# An antibody Fv against a GntR family regulator from Bacillus

The surface covered by the binder was a patchwork of helix, strand and loop, drawn from separate stretches of the target chain. The target was a GntR family transcriptional regulator from Bacillus, possibly a single domain of it.

Target sequence: MELFKRTNLDKTELLLLYIMKELEADKAPVKLSYNQLQDYLRANRNTTSKAIKGLKEQGLLSVTVGQGKASNTYQLILGTKV

Starting Fv: VH: QVQLQESGPGLVKPSETLSLTCTVSGFSVSDYYSHWVRQAPGKGLEWLGVISSEGKTKYNTPFTSRLTISVDTSKNQFSLKLSSVTAADTAVYYCAREGRRALEHWGQGTLVTVSS VL: EIVLTQSPDFQSVTPKEKVTITCRASQSVIFQLHWYQQKPDQSPKLLIKHAEFLQSGIPSRFSGSGSGTDFTLTINSLEAEDAATYYCQQHLELPFTFGQGTKLEIK

The predicted pose of the binder on its target:
Amino acid sequence: MELFKRTNLDKTELLLLYIMKELEADKAPVKLSYNQLQDYLRANRNTTSKAIKGLKEQGLLSVTVGQGKASNTYQLILGTKV
Amino acid sequence: QVQLQESGPGLVKPSETLSLTCTVSGFSVSDYYSHWVRQAPGKGLEWLGVISSEGKTKYNTPFTSRLTISVDTSKNQFSLKLSSVTAADTAVYYCAREGRRALEHWGQGTLVTVSS
Amino acid sequence: EIVLTQSPDFQSVTPKEKVTITCRASQSVIFQLHWYQQKPDQSPKLLIKHAEFLQSGIPSRFSGSGSGTDFTLTINSLEAEDAATYYCQQHLELPFTFGQGTKLEIK
């Protein structure tokens, strides 16, 4: 697993990565509410926020904040394969 | 403790092949992507290429015909060969390990001079 | 190929001053942009990865910002030990590329 070798993700971050991959967020940006993310992760808001930050910190997730009360848009960045 | 160390001849004649080895410790070459970067005297950094943990390579465009990067997992080493060198290939050569998608660990560098 | 252009090429700075170095990419790198410090006769050292994330052990006076094509490295209160050449690097697309470098000297 190349992705595992290039990153050090905890269980919640890994789950978030695969959720984003399942949603094909690597192919096109995906709009998701925090409630949807919490449901997918089966996690509270703090745990969800930490997982998002973890993926951003490793360069795997780009987040565009929605205007007003609109949901955020997420893009998965898997990088260049060798 | 993660360490990378370049080794090889410091002087290479024009038209010959520059050959360097990076010996690593504190990790296995089979677990990480490994890179070569060089720096001509007084100049900036130039990315040369990468070898994946599975031995697949990608090279910077100007070097595709002259550069070979290889890995020897039994010795925990990866290597660079650059053929048909000229004075323009005089540089400090660095090996580096990619971690968390950035070059987090670098060797100390070795100067290779191309001269008659 | 994504070209990274740094500004300025060179800057002479008084200790304790704020220093700002910019990196402009020829096309969006989203936030796949790293900063390295290279002191004289040393190998490069990763300072900041993915635009804003400070590496462990790097002083908090260093910070990074930006996304897309425009990125900034900031040294909030320059120390004498910060005299070095700074490089940005993109890791989004092959070939991976570096900026030309920004040399900082201390007055």
């Amino acid at each position: 697993m190349e992705l595992f070798k290039r990153t050090n993700l905890d269980k919640t971050e890994l789950l978030l990565l695969y959720i984003m991959k399942e949603l094909e967020a690597d192919k096109a940006p995906v709009k998701l509410s925090y409630n949807q993310l919490q449901d997918y992760l089966r996690a509270n808001r703090n745990t969800t926020s930490k997982a998002i930050k973890g993926l951003k910190e490793q360069g795997l997730l780009s987040v565009t904040v929605g205007q007003g009360k609109a949901s955020n848009t997420y893009q998965l960045i898997l990088g260049t394969k060798v | 403790q993660v360490q990378l160390q370049e080794s090889g001849p410091g002087l290479v004649k024009p038209s010959e092949t520059l050959s360097l080895t990076c010996t690593v410790s504190g990790f296995s070459v089979s677990d990480y992507y490994s890179h070569w970067v060089r720096q001509a005297p007084g100049k900036g950094l130039e990315w040369l290429g990468v070898i994946s943990s599975e031995g697949k390579t990608k090279y910077n465009t100007p070097f595709t015909s002259r550069l070979t990067i290889s890995v020897d997992t039994s010795k925990n080493q990866f290597s660079l060969k650059l053929s048909s060198v000229t004075a323009a290939d005089t540089a400090v050569y660095y090996c580096a390990r990619e971690g968390r998608r950035a070059l987090e660990h670098w060797g100390q560098g070795t100067l290779v001079t191309v001269s008659s | 190929e994504i070209v990274l252009t740094q500004s300025p090429d060179f800057q002479s700075v008084t200790p304790k001053e704020k220093v700002t170095i910019t990196c402009r990419a020829s096309q969006s790198v989203i936030f796949q942009l790293h900063w390295y410090q290279q002191k004289p006769d040393q190998s490069p050292k990763l300072l900041i990865k993915h635009a804003e994330f400070l590496q462990s052990g790097i002083p908090s006076r260093f910070s990074g910002s930006g996304s897309g094509t425009d990125f900034t490295l900031t040294i909030n209160s320059l120390e004498a030990e910060d005299a070095a050449t700074y490089y940005c690097q993109q890791h989004l697309e092959l070939p991976f590329t570096f900026g030309q470098g920004t040399k900082l000297e201390i007055k």

All structures and binding effects were evaluated in silico, and none was measured. Binder residues carry the prefix HC (heavy chain) or LC (light chain), and residues without one belong to the target. Numbering is sequential along each chain and follows no antibody scheme. Each mutant was compared with its parent sequence, the best design up to that point.

## CDR-H1 and the ends of the target chain

The first mutant had arginine in place of HC Tyr33, and its predicted hold on the target was stronger. The starting Fv could not be placed reliably, whereas HC Arg33 lay against target Arg6 and Val82 and hydrogen-bonded to the Thr80 backbone. Bridging the two ends of the target may have outweighed the like charge of Arg6. This mutant became the parent sequence.

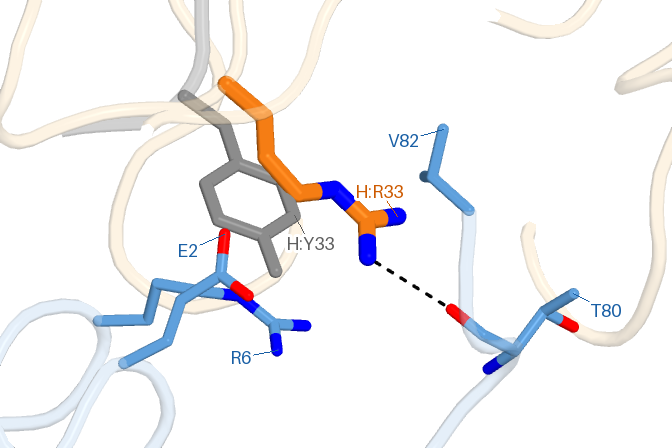
Arginine (orange) in place of HC Tyr33 (gray), with target Glu2, Arg6, Thr80 and Val82 in blue. In every panel, a dashed line is a polar contact in that particular model; some don't hold up in repeat predictions, and the text doesn't count them.

## The light-chain loops and CDR-H2

With glutamine in place of LC Ile30, methionine in place of LC Phe31 and serine in place of LC His50, the Fv was predicted to associate about as readily as its parent. LC Gln30 still reached Ile77, but LC Met31 gave up most of the phenylalanine's packing, and LC Ser50 kept only a hydrogen bond to the Glu57 backbone. The pose shifted, trading contacts with Thr80 and Val82 for others, including a salt bridge from HC Arg100 to Glu13. Gains and losses apparently cancelled, and the parent was retained.

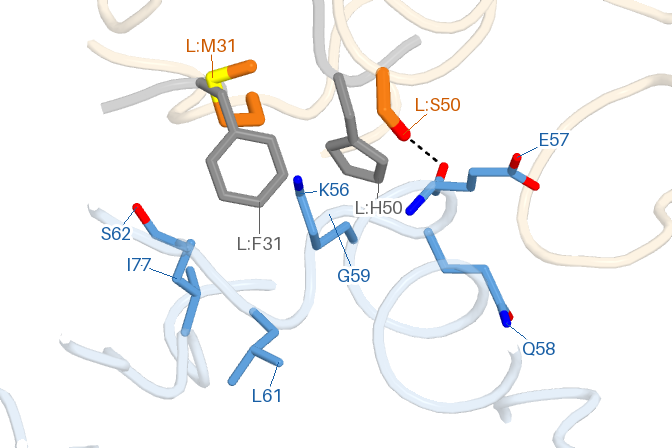
Serine in place of LC His50 and methionine in place of LC Phe31, with target Glu57, Gln58, Gly59, Leu61, Ser62 and Ile77.

Tyrosine in place of HC Ser52 read as a large loss in predicted affinity. The CDR-H2 serine had rested against Val82, and the mutant had no dependable pose. An aromatic ring was probably too bulky for that spot.

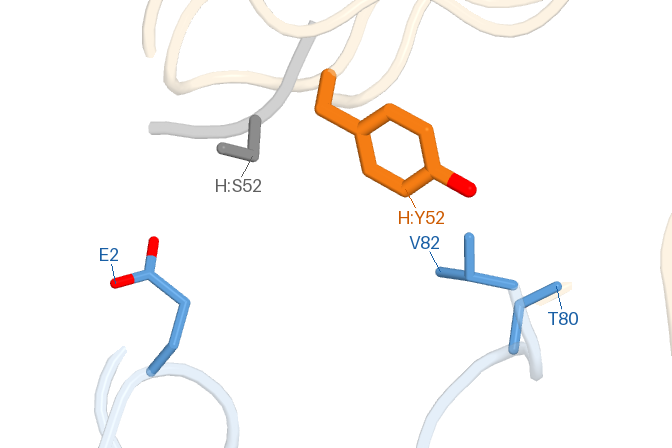
Tyrosine in place of HC Ser52, with target Glu2, Thr80 and Val82.

With serine in place of LC Glu93, in CDR-L3, computed binding went down sharply. No reliable complex emerged, yet the glutamate had only grazed Thr80, so its direct contacts did not explain the loss.

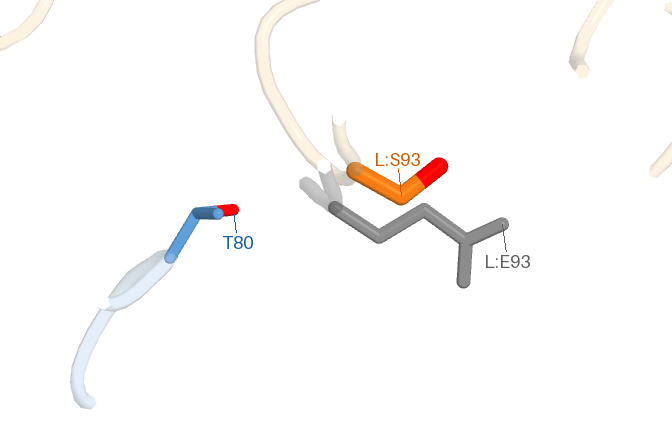
Serine in place of LC Glu93, with target Thr80.

Isoleucine in place of LC Phe31 left the predicted hold essentially unchanged. The CDR-L1 ring had covered Gly59, Leu61, Ser62 and Ile77, whereas isoleucine reached only Ile77, and HC Arg101 lost a hydrogen bond to the Gln58 backbone. The ring's broad coverage therefore seemed to be worth little. The mutation was not kept.

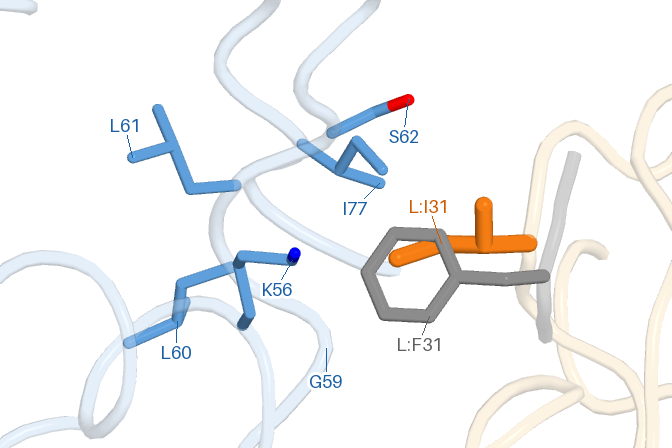
Isoleucine in place of LC Phe31, with target Gly59, Leu61, Ser62 and Ile77.

## The target's N-terminal helix

A mutant with isoleucine in place of HC Arg33, tyrosine in place of HC Ser53 and valine in place of LC Lys49 was predicted to associate less readily. HC Ile33 still met Arg6 but lost Thr80 and Val82. HC Tyr53 lay against Glu2 and Lys5, while LC Val49, like the lysine, hardly reached Glu57. Losing the bridge between the target's ends was a plausible cause, although the mutations were not separated.

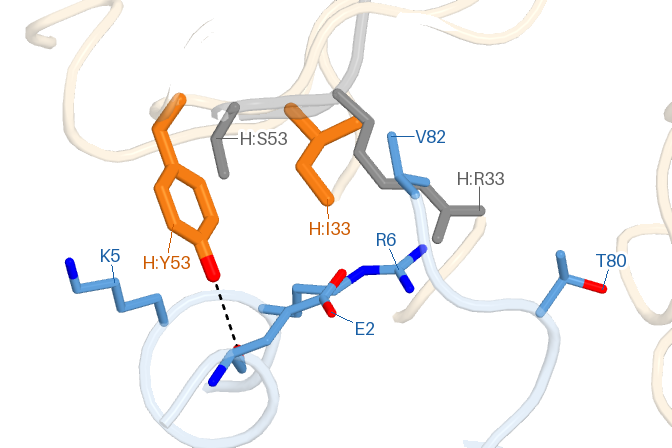
Isoleucine in place of HC Arg33 and tyrosine in place of HC Ser53, with target Glu2, Lys5, Arg6, Thr80 and Val82.

Serine in place of HC Asp31, asparagine in place of HC Arg33 and lysine in place of HC Arg100 together pointed to a large loss in computed affinity. In the parent, HC Asp31 had brushed Lys5, HC Arg33 had spanned Arg6 and Val82, and HC Arg100 had made a main-chain hydrogen bond with Arg6. The mutant could not be placed with confidence, and no single mutation could be blamed.

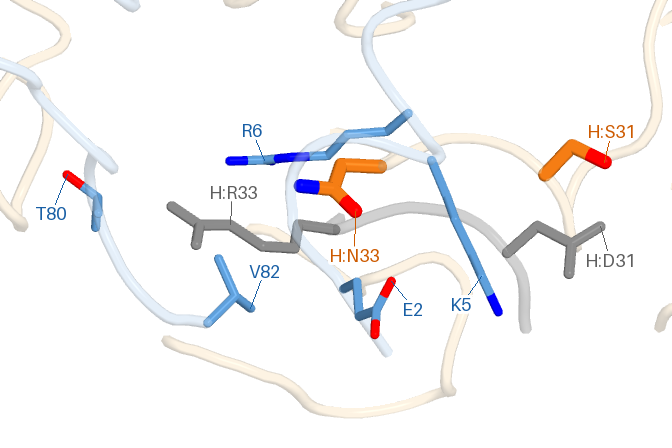
Asparagine in place of HC Arg33 and serine in place of HC Asp31, with target Glu2, Lys5, Arg6, Thr80 and Val82.

## The target backbone from Gly59 to Leu61

With asparagine in place of LC Phe31, predicted binding went up. The ring's packing gave way to a hydrogen bond with the Leu61 backbone, and HC Arg101 gained one to the Gly59 backbone. Because isoleucine had made no real difference here, the benefit probably came from matching a polar amide to an accessible strand backbone, more than from removing the ring. The mutation was carried forward.

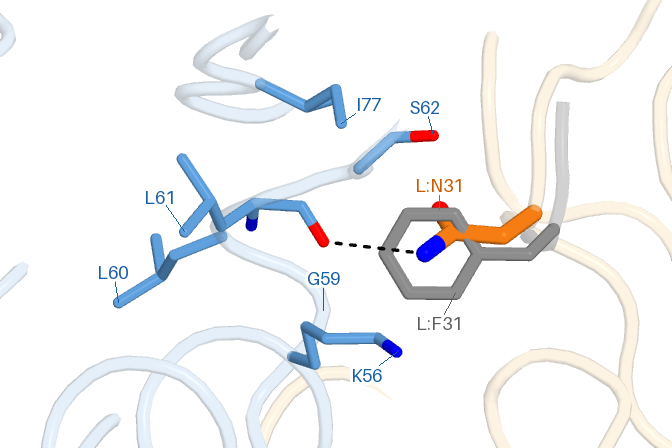
Asparagine in place of LC Phe31, with target Gly59, Leu61, Ser62 and Ile77.

In the mutant with tyrosine in place of HC Arg33, glutamine in place of HC Arg100 and leucine in place of LC Phe96, the modelled hold was stronger. In CDR-H3, HC Arg100 had leaned only on Gln58, whereas glutamine settled against Thr7 and Leu60 and hydrogen-bonded to the backbones of Gly59 and Ile77. HC Tyr33 covered Arg6, Thr80 and Val82 without bringing a like charge near Arg6. LC Leu96 lost the phenylalanine's contact with Thr80, while HC Glu98 gained a hydrogen bond to that residue. All three mutations entered the parent sequence, so the starting tyrosine returned in new surroundings.

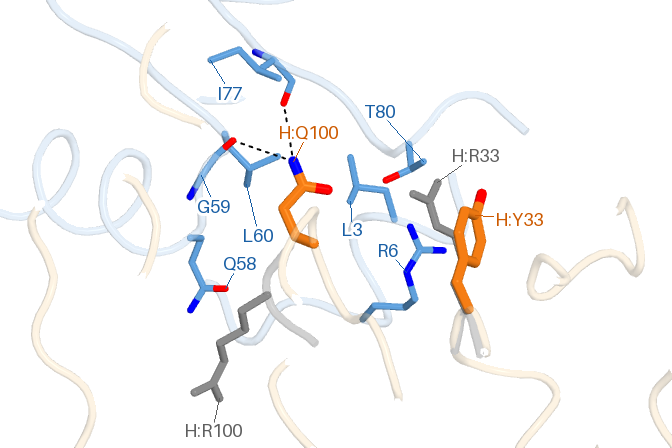
Glutamine in place of HC Arg100 and tyrosine in place of HC Arg33, with the old binder laid onto the new pose beside target Arg6, Gly59, Leu60, Ile77 and Thr80.

## The target's C-terminal tail

With threonine in place of HC Glu98, the Fv was expected to associate far less readily. The glutamate had hydrogen-bonded to Thr80, and no trustworthy pose remained without it. Short, neutral threonine presumably lacked the necessary reach or charge.

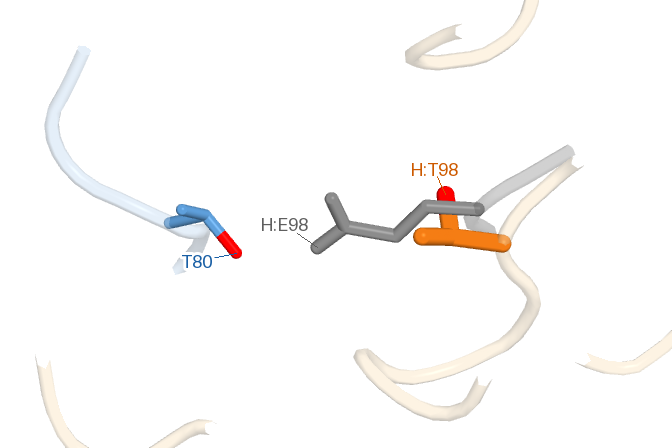
Threonine in place of HC Glu98, with the mutant laid onto the earlier design's pose beside target Thr80.

Aspartate in place of HC Lys58 read as a loss in predicted affinity. Both side chains merely skimmed Val82, so local contacts did not explain the cost of reversing the charge. Elsewhere the heavy chain rearranged: HC Tyr33 exchanged Thr80 for Glu2, HC Tyr32 left Arg6, and HC Glu98 traded its hydrogen bond to Thr80 for a salt bridge with Arg6.

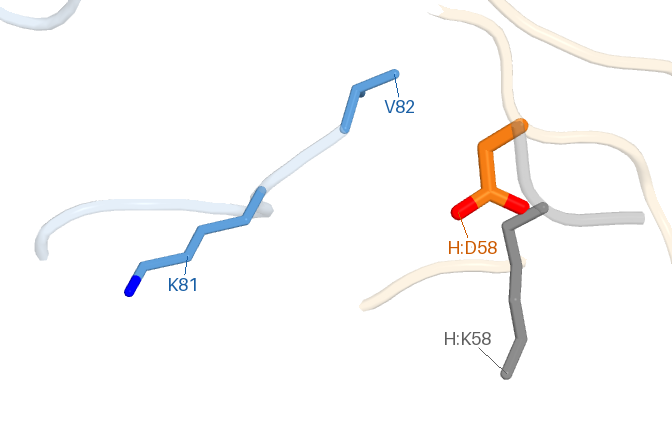
Aspartate in place of HC Lys58, with target Lys81 and Val82.

With methionine in place of HC Tyr32, glycine in place of HC Tyr33 and valine in place of LC Ile30, computed binding fell steeply. The two tyrosines had between them covered Arg6, Thr80 and Val82, and neither replacement made lasting contact. LC Val30 met Ser62 instead of Ile77. Loss of the aromatic surface seemed the likeliest cause, though it was not isolated.

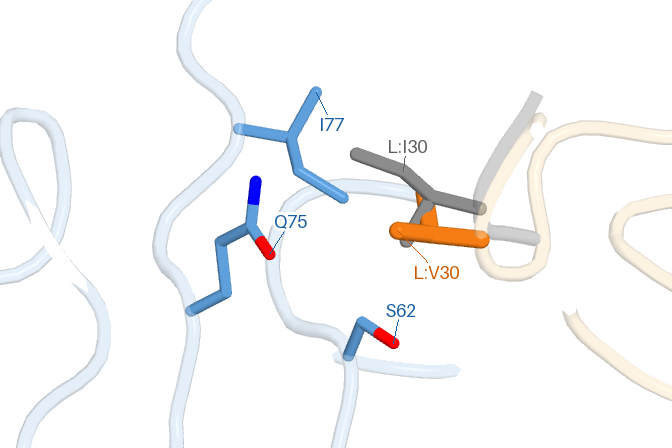
Valine in place of LC Ile30, with target Ser62, Gln75 and Ile77.

## The light-chain framework beside target Glu57

Arginine in place of LC Lys49 weakened the predicted hold. Lysine had simply rested against Glu57, whereas arginine formed a salt bridge with it and a hydrogen bond to its backbone. The heavy chain rearranged around Arg6 and Thr80 as it had with HC Asp58. The contacts gave no clear reason for the loss, but they showed that an added salt bridge need not improve a design.

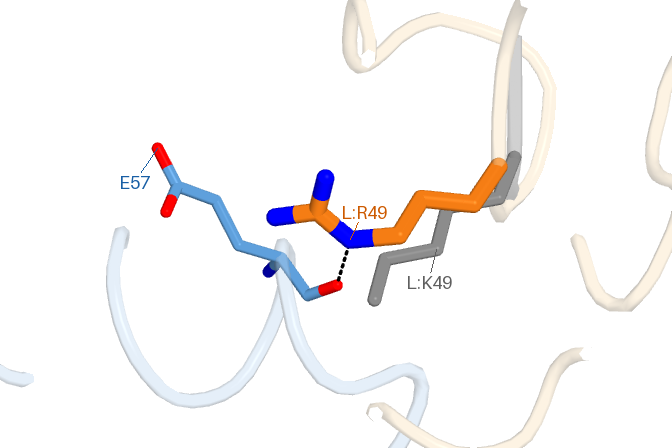
Arginine in place of LC Lys49, with target Glu57.

With asparagine in place of LC Lys49, the Fv was predicted to associate much less readily. It had no reliable pose from which to judge the contact with Glu57. Taken with the arginine result, this suggested that a long, positive side chain suited the position, with lysine the better fit.

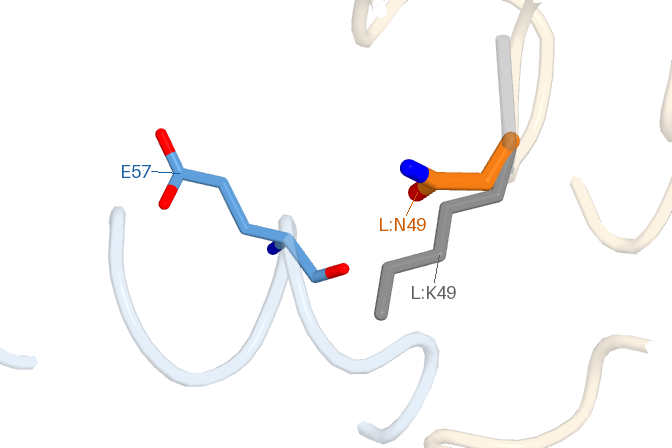
Asparagine in place of LC Lys49, with target Glu57.

## CDR-H3 and the surface around target Leu60

Arginine in place of HC Gln100 pointed to a loss in computed affinity. Arginine again reached only Gln58, giving up the packing against Thr7 and Leu60 and the hydrogen bonds to Gly59 and Ile77. This reversal isolated one part of the earlier triple mutation and supported a contribution from glutamine itself, probably through the fit of its neutral amide to the target backbone.

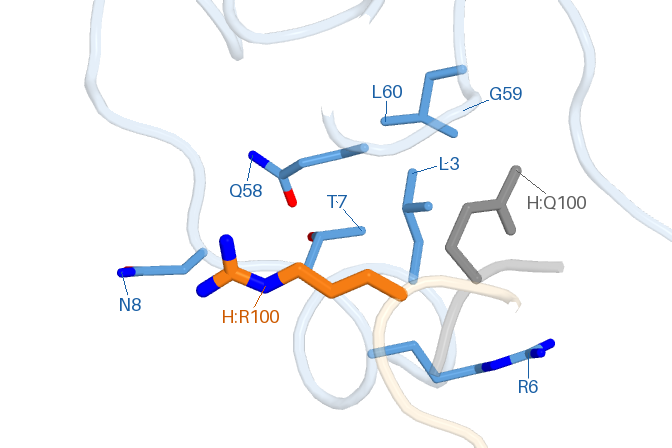
Arginine in place of HC Gln100, with target Arg6, Thr7, Gln58, Gly59 and Leu60.

With asparagine in place of HC Tyr33, histidine in place of HC Gln100 and phenylalanine in place of LC His50, predicted binding went down. HC His100 preserved the hydrogen bonds to Gly59 and Ile77, and LC Phe50 still covered Gln58 and Gly59. HC Asn33, however, lost Arg6 and scarcely reached Thr80 and Val82, making it the main suspect without proving it responsible.

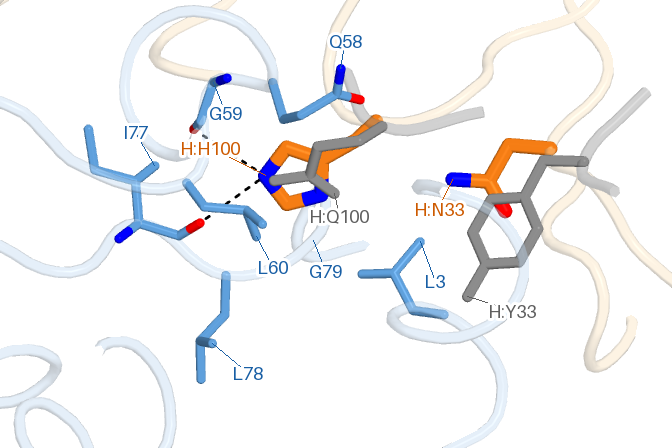
Histidine in place of HC Gln100 and asparagine in place of HC Tyr33, with target Leu3, Gly59, Leu60, Ile77 and Leu78.

In the mutant with phenylalanine in place of HC Arg101, the predicted hold was stronger. Arginine had lain against Ile77 and hydrogen-bonded to the backbones of Leu78 and Gly79. The ring instead nestled among Leu3, Arg6, Thr7, Leu60 and Gly79, where burying nonpolar surface probably outweighed the lost bonds. HC Tyr32, HC Tyr33 and HC Glu98 rearranged just as they had in several poorer mutants, so that shift alone could not explain the earlier losses. The mutation was kept.

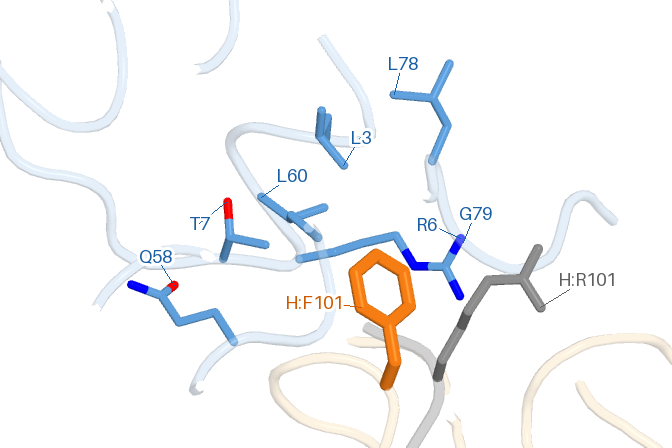
Phenylalanine in place of HC Arg101, with target Leu3, Arg6, Thr7, Leu60, Leu78 and Gly79.

## The interface as a whole

This last mutant was the best of the series and was predicted to bind far better than the start. It differed from the starting Fv by HC Gln100, HC Phe101, LC Asn31 and LC Leu96, the last of which was never assessed alone.

Final Fv: VH: QVQLQESGPGLVKPSETLSLTCTVSGFSVSDYYSHWVRQAPGKGLEWLGVISSEGKTKYNTPFTSRLTISVDTSKNQFSLKLSSVTAADTAVYYCAREGQFALEHWGQGTLVTVSS VL: EIVLTQSPDFQSVTPKEKVTITCRASQSVINQLHWYQQKPDQSPKLLIKHAEFLQSGIPSRFSGSGSGTDFTLTINSLEAEDAATYYCQQHLELPLTFGQGTKLEIK

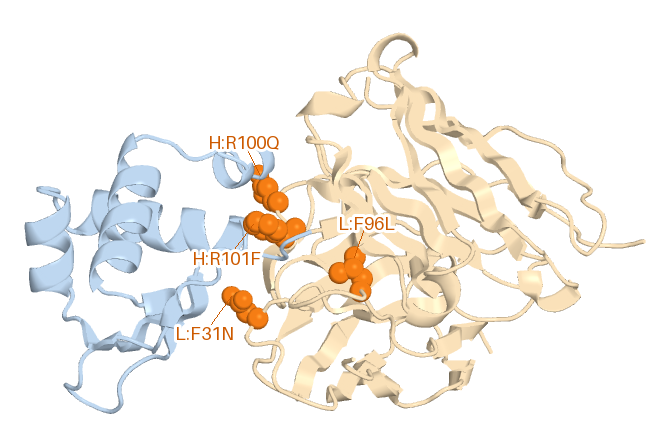
The whole final complex, with the target in pale blue, the binder in pale orange and the side chains that differ from the start as orange spheres.

In CDR-H3, the predictions favored an aromatic ring at HC 101 against target Leu3 and Leu60, glutamine over arginine at HC 100, and glutamate at HC 98. In the final model, HC Gln100 touched Gln58 and made a main-chain hydrogen bond with Arg6, while HC Glu98 formed a salt bridge with Arg6. Alongside these, the predictions favored a large side chain at HC 33 that could span Arg6 and Val82, and a small one at HC 52.

In the light chain, they favored a small amide at LC 31, bonded to the Leu61 backbone. LC Gln32 and LC His50 added hydrogen bonds to the neighboring target backbone. LC Glu52 paired with Lys56 and LC Phe53 lay along the same helix, although neither was varied.

The predictions argued against bulk at HC 52, an acid at HC 58, threonine at HC 98 and combinations that stripped the tyrosines from CDR-H1. They also favored keeping LC Lys49 and LC Glu93, both of which mattered more than their modest contacts suggested.